Interviewer: The target is a DUF3896 family protein from Ectobacillus funiculus: MKKSYSYDEIKELLEQEKQKLIQQLKERKLTSKEQQTLHMSIANYEYILELVDMNHFNRGLQRSSQKKRK

The starting minibinder is: SKLKKFKEILSALISVFAGSPGEADEAKDIVDEVVEEKKGSDDIREVGNEIRDELIEEFEDDPEFLQNIPEAIKALANIFA

Co-folded model of the target and the binder:
């Protein structure tokens, strides 16, 4: 059996990974390329967090309530 | 290793995006198989593309999974490639 994550657990995991990168930006010893890479990575974590939230609210308690297309 | 981290986060996201625990287990098996095949590769985007293609083929009856998981794979590849 694979480890399973709840909504709360995935939010915590992704926020922790994002915060690690934000903390590195504060170090000021990073090259310009490293800072650019961190900013891009943070934006991608933020996008994934949006996907997780949209999925959580859309699937709610029942999948069938979210199968109607608009 | 970037590929290992890519796999760990993707597997976690599958737990949330899949429509059932059974679907999540099957999707995670696909991820593990592709990552094992490619573990000597530096091309995380290629690994992500293969995973995306196999998941689309296997789970066409879960449109919300297929709406989310390809985007998540792309974003993770952007982080780890």

Designer: Every structure and binding outcome here is a prediction, with no measurement behind it.

Interviewer: Binder K28 touches target K2 and K3, while binder D62 and E64 form salt bridges with target R59. Does K28I/D62S/E64T strengthen or weaken the complex?

Designer: Neither, in the prediction, so the starting design remains the running best. Both bridges and position 28's contacts disappear, suggesting they contribute little here.

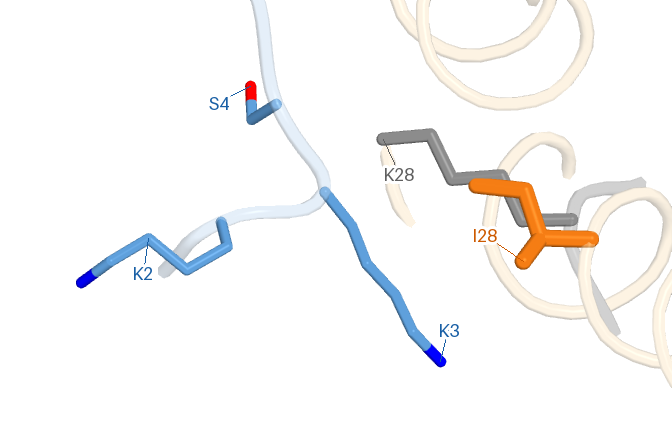
K28I near target K2, K3 and S4, with the old side chain gray, the new one orange and target residues blue. Dashes in these pictures mark polar contacts in a single prediction; some don't hold up in repeat predictions, and the text doesn't count them.

Interviewer: Suppose K28E/E71R/F80P were introduced. Besides K28's contacts, binder E71 hydrogen-bonds to target Y47, and binder F80 grazes target Y45. What would happen to binding?

Designer: It is predicted to weaken. R71 lies against target Y47 and L51, but E28 loses contact. Proline may distort the helix end, since nearby binder N78 loses its hydrogen bond to target N44.

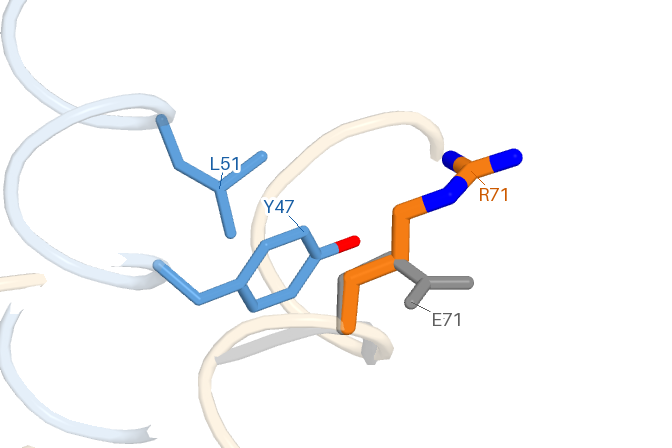
E71R beside target Y47 and L51.

Interviewer: True or false: E8Q/Q67R/E71R would boost affinity. Of these binder residues, only E71 has a steady partner, target Y47.

Designer: True, predicted affinity rises, and this becomes the running best. Q8 and R67 make no steady contact, while R71's long chain covers target Y47 and L51. That plausibly helps, though it isn't isolated and also appeared in the previous, weaker variant. Binder D29 also gains a salt bridge to target K2, and binder E64 a hydrogen bond to target N58.

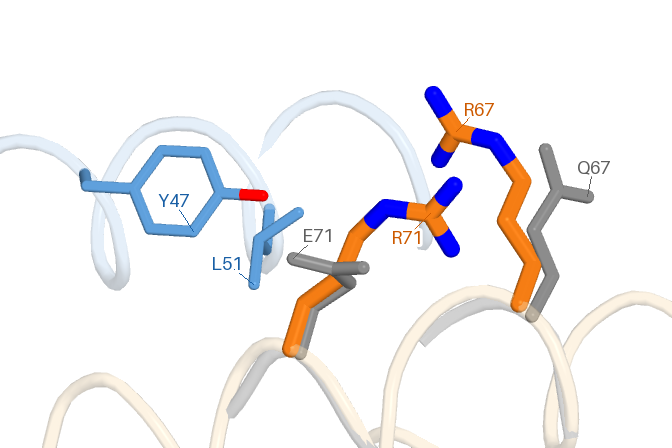
E71R and Q67R with target Y47 and L51.

Interviewer: Binder A12 rests on target Y5, binder F17 on target L51, V52 and N55, and binder E64 on target N58 and R59. Does A12K/F17Y/E64N strengthen or weaken the complex?

Designer: It weakens it greatly in the model. Y17 hydrogen-bonds to target V52's backbone, and N64 shifts to target N55. K12 brings charge against hydrophobic target I10 and L13, perhaps dislodging binder S15, which leaves target S4 and Y5.

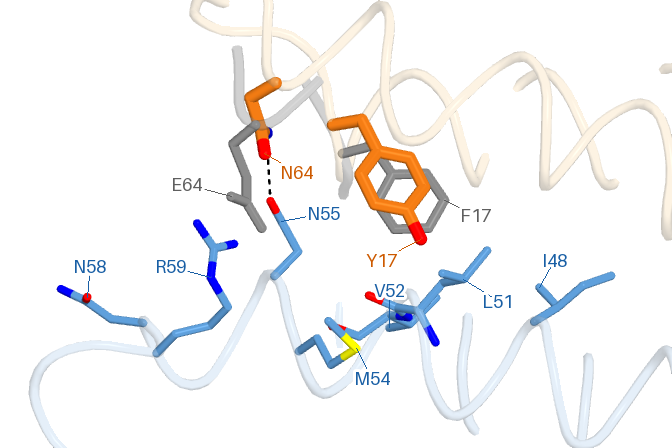
F17Y and E64N around target L51, V52, N55 and N58.

Interviewer: Suppose we take V16F/A18T/E64M. Binder V16 contacts target I10 and N55, binder A18 brushes target R59, and binder E64 bonds to target N58. What happens?

Designer: Predicted binding drops. F16 spreads over target S6, Y7, I10, V52, N55 and H56, but its bulk may shift the backbone: the hydrogen bond to target N55 goes, as does binder S15's to target Y5. M64 cannot keep glutamate's hydrogen bond.

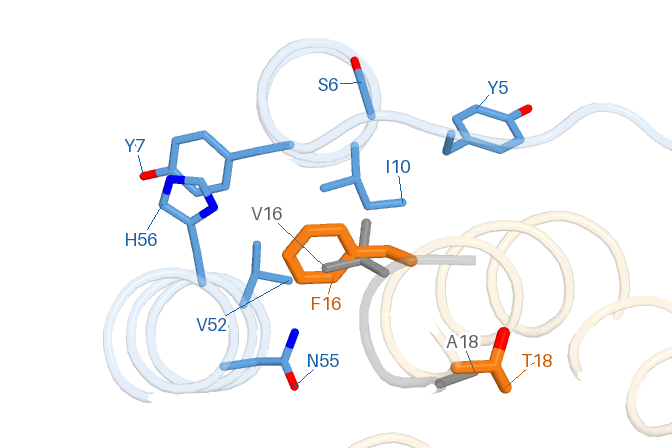
V16F and A18T with target Y7, I10, V52 and N55.

Interviewer: True or false: A12L/D29N/F65L would raise affinity. Binder A12, D29 and F65 respectively touch target Y5, pair with target K2 and skim target R59.

Designer: False; computed affinity falls. N29 and L65 lose contact. L12 reaches target I10, but binder L13 leaves it and binder S15 loses its hydrogen bond, suggesting crowding.

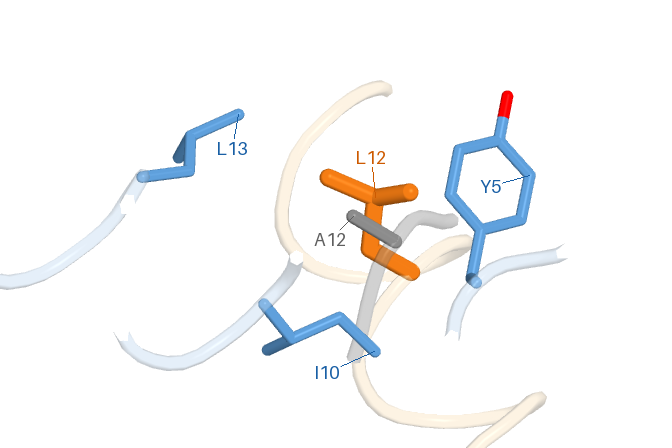
A12L near target Y5, I10 and L13.

Interviewer: Binder L13 spans target I10 and I48, while binder E64 and F65 sit by target R59. Does L13V/E64K/F65A strengthen or weaken the complex?

Designer: The prediction is a weaker complex. The shorter V13 misses target I48, and A65 loses contact. K64 gives up target N58 and puts positive charge beside target R59, probably unfavorably.

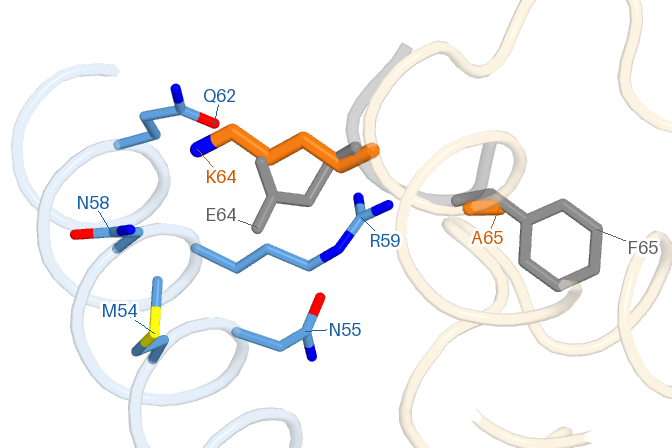
E64K and F65A near target N58 and R59.

Interviewer: Suppose I9L/K28I/S41T were introduced. Binder I9 only grazes target L14, E17 and Y45, binder K28 touches target K2 and K3, and binder S41 has no steady partner. How would binding respond?

Designer: It is expected to improve, and this becomes the running best. L9 settles against target L13 and Y45, so leucine's branching may fit this hydrophobic patch better. I28 touches target K2 without like-charge repulsion, and T41 stays clear. No mutation can take sole credit.

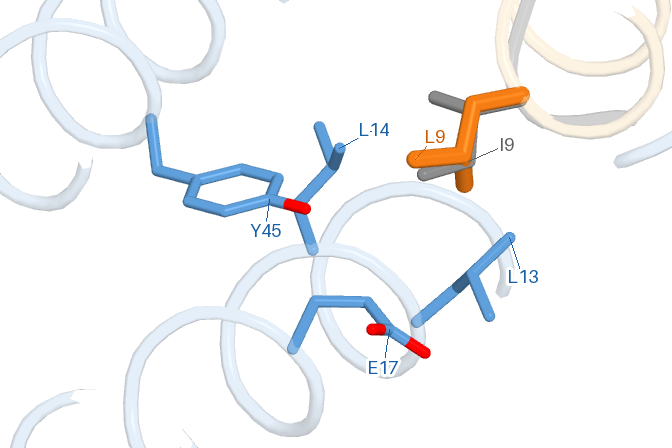
I9L with target L13, L14, E17 and Y45.

Interviewer: True or false: V16Q/I79N/F80K would boost affinity. Binder V16 lies on target Y5 and I10, binder I79 on target S41, N44 and Y45, and binder F80 grazes target Y45.

Designer: False; predicted affinity falls sharply. Q16 hydrogen-bonds to target Y7's backbone and N79 to target N44, which binder N78 abandons. K80 makes only glancing contact. The new bonds probably cannot repay the lost hydrophobic burial.

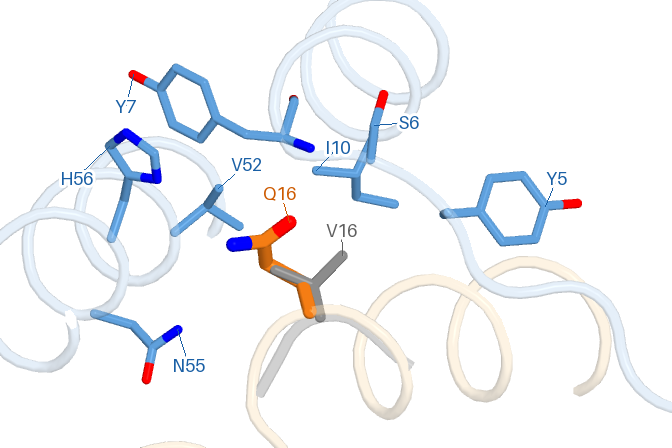
V16Q near target Y5, Y7 and I10.

Interviewer: Binder G19 skims target R59 and R63, binder D62 pairs with target R59, and binder A72 brushes target I48 and L51. Does G19D/D62S/A72S strengthen or weaken the complex?

Designer: It weakens the modelled complex. D19 takes over the salt bridge, but binder V16 and E64 lose their hydrogen bonds to target N55 and N58. The loop may need glycine's flexibility, and S72 adds polarity beside hydrophobic residues.

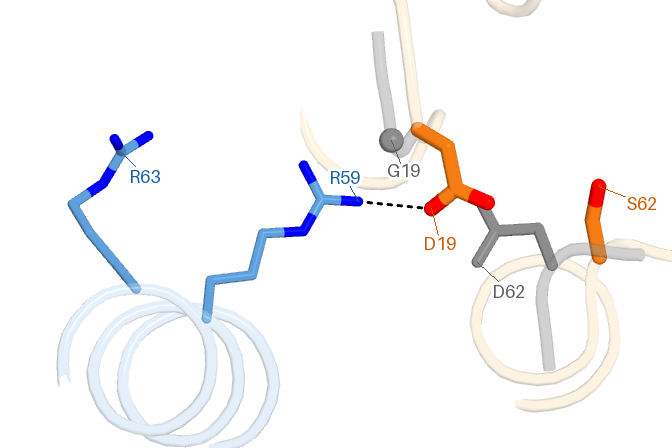
G19D and D62S with target R59 and R63.

Interviewer: Suppose we make A12W/E64N/N78Y. Binder A12 touches target Y5, while binder E64 and N78 hydrogen-bond to target N58 and N44 respectively. What then?

Designer: Predicted binding is far weaker. N64 switches to target N55, and Y78 trades its hydrogen bond for packing on target M40, S41 and N44. W12 covers target Y5, I10 and L13, apparently displacing binder L9 and L13 from the latter two.

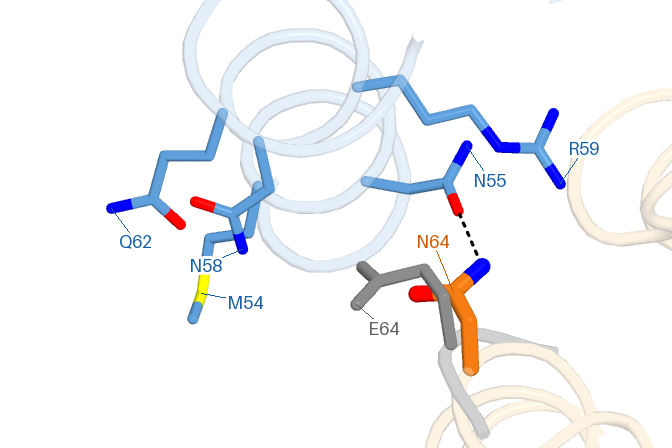
E64N near target N55, N58 and R59.

Interviewer: True or false: S15V/R71L/A75D would raise affinity. Binder S15 hydrogen-bonds to target Y5's backbone, binder R71 covers target Y47 and L51, and binder A75 meets target N44 and I48.

Designer: False; computed affinity drops steeply. V15 loses that hydrogen bond and moves to target I10, and L71 no longer reaches target Y47. D75 presses a charge against target I48, which is probably costly.

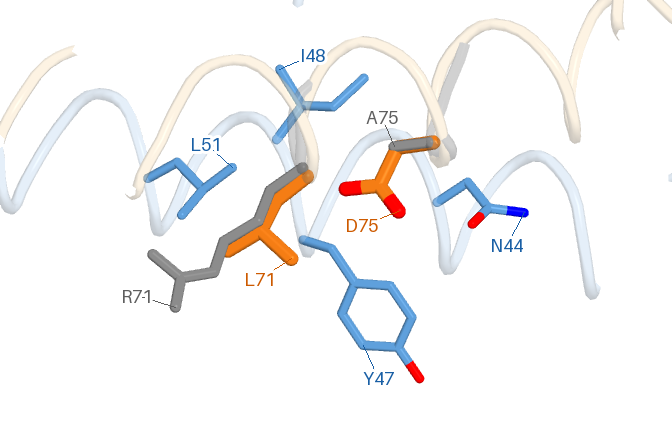
A75D and R71L with target N44, Y47, I48 and L51.

Interviewer: Binder A12 touches target Y5, and binder E64 and N68 bond to target N58 and N55 respectively. Does A12V/E64G/N68F strengthen or weaken the complex?

Designer: It is predicted to weaken it. F68 lies across target L51, M54 and N55, but both hydrogen bonds go, and glycine may loosen the helix. V12 reaches target I10 while binder L13 leaves it, again suggesting crowding.

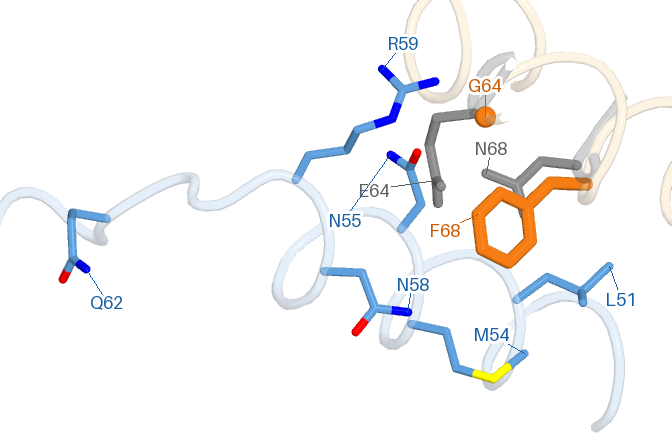
N68F and E64G near target L51, M54, N55 and N58.

Interviewer: Suppose A12I/L13F/A18V were introduced. Binder A12 sits on target Y5, binder L13 on target I10 and I48, and binder A18 barely reaches target R59. What happens to binding?

Designer: It is expected to weaken greatly. I12 adds target I10, F13 swings toward target L51 and V52, and V18 gains nothing. Binder L9 loses target L13, so the added bulk may disturb the fit.

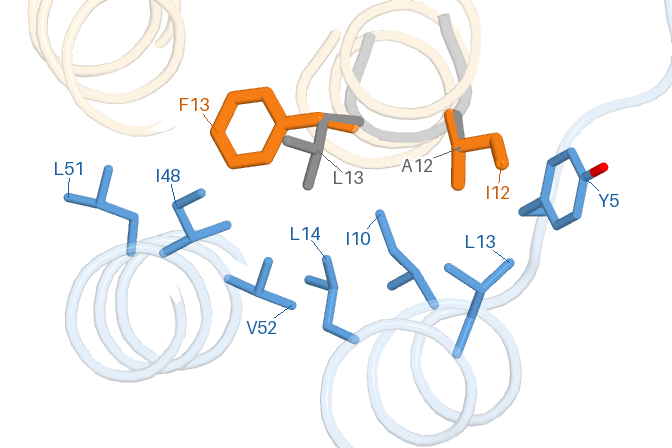
L13F and A12I with target Y5, I10, I48, L51 and V52.

Interviewer: True or false: F65E/R67K/N68L would boost affinity. Binder F65 and R67 lightly touch target R59 and N58 respectively, and binder N68 hydrogen-bonds to target N55.

Designer: False; predicted affinity declines. E65 and K67 make no steady contact, and L68 touches target N55 without bonding. Binder D62 and E64 lose their links to target R59 and N58 respectively, so the polar network may be loosening.

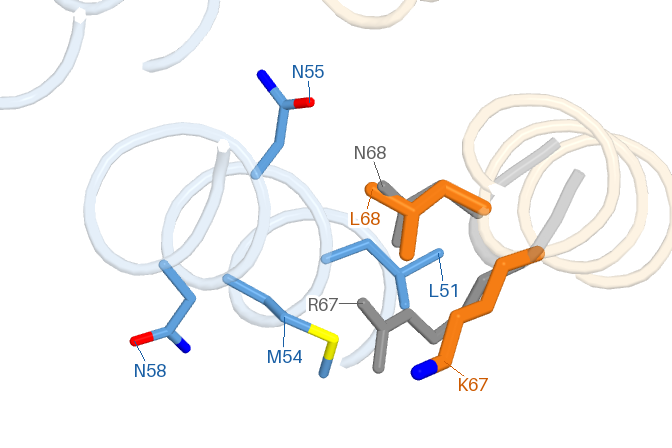
N68L and R67K near target N55 and N58.

Interviewer: Binder A75, L76 and N78 together cover target N44 and I48. Does A75I/L76Y/N78L strengthen or weaken the complex?

Designer: It weakens it severely in the prediction. The binder cannot be placed reliably, so contacts offer no explanation. Overfilling a tight helical face is one guess.

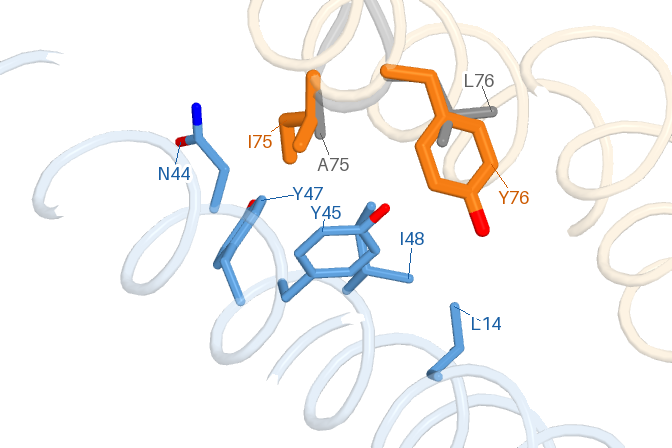
A75I and L76Y with target N44, Y45 and I48.

Interviewer: Which design is best overall?

Designer: The one carrying E8Q/I9L/K28I/S41T/Q67R/E71R, predicted to bind better than the start through a confidently modelled interface: SKLKKFKQLLSALISVFAGSPGEADEAIDIVDEVVEEKKGTDDIREVGNEIRDELIEEFEDDPEFLRNIPRAIKALANIFA

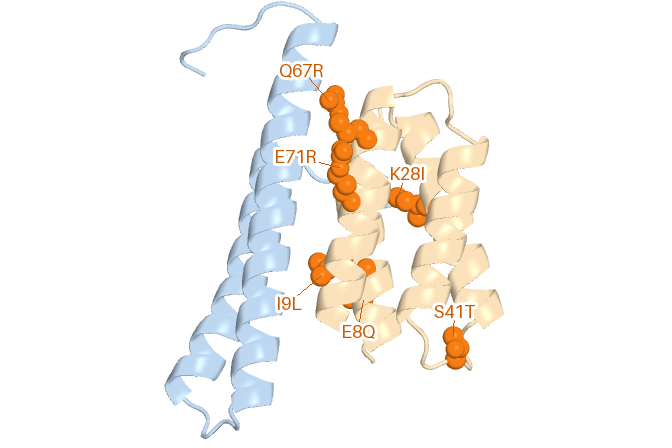
The final complex, with target pale blue, binder pale orange and changed side chains as orange spheres.

Interviewer: What does this target want from a binder?

Designer: The predictions favor closely fitted hydrophobic side chains: binder L9, L13, V16, F17, L76 and I79 over target Y5, I10, L13, Y45, I48, L51 and V52. Binder position 12 seems to need a small residue, since every variant enlarging it fares worse, and alanine also looks preferable at 75.

Around that core, they favor hydrogen bonds from binder S15, E64, N68 and N78 to target Y5, N58, N55 and N44 respectively, and a long side chain such as arginine at binder 71 over target Y47 and L51. Acidic binder residues complement target K2 and R59, although the R59 bridges look dispensable in one variant.

They disfavor extra bulk or polarity in the core, buried charge, and proline in the final helix. Because the mutations come in groups, each single-position preference remains an inference.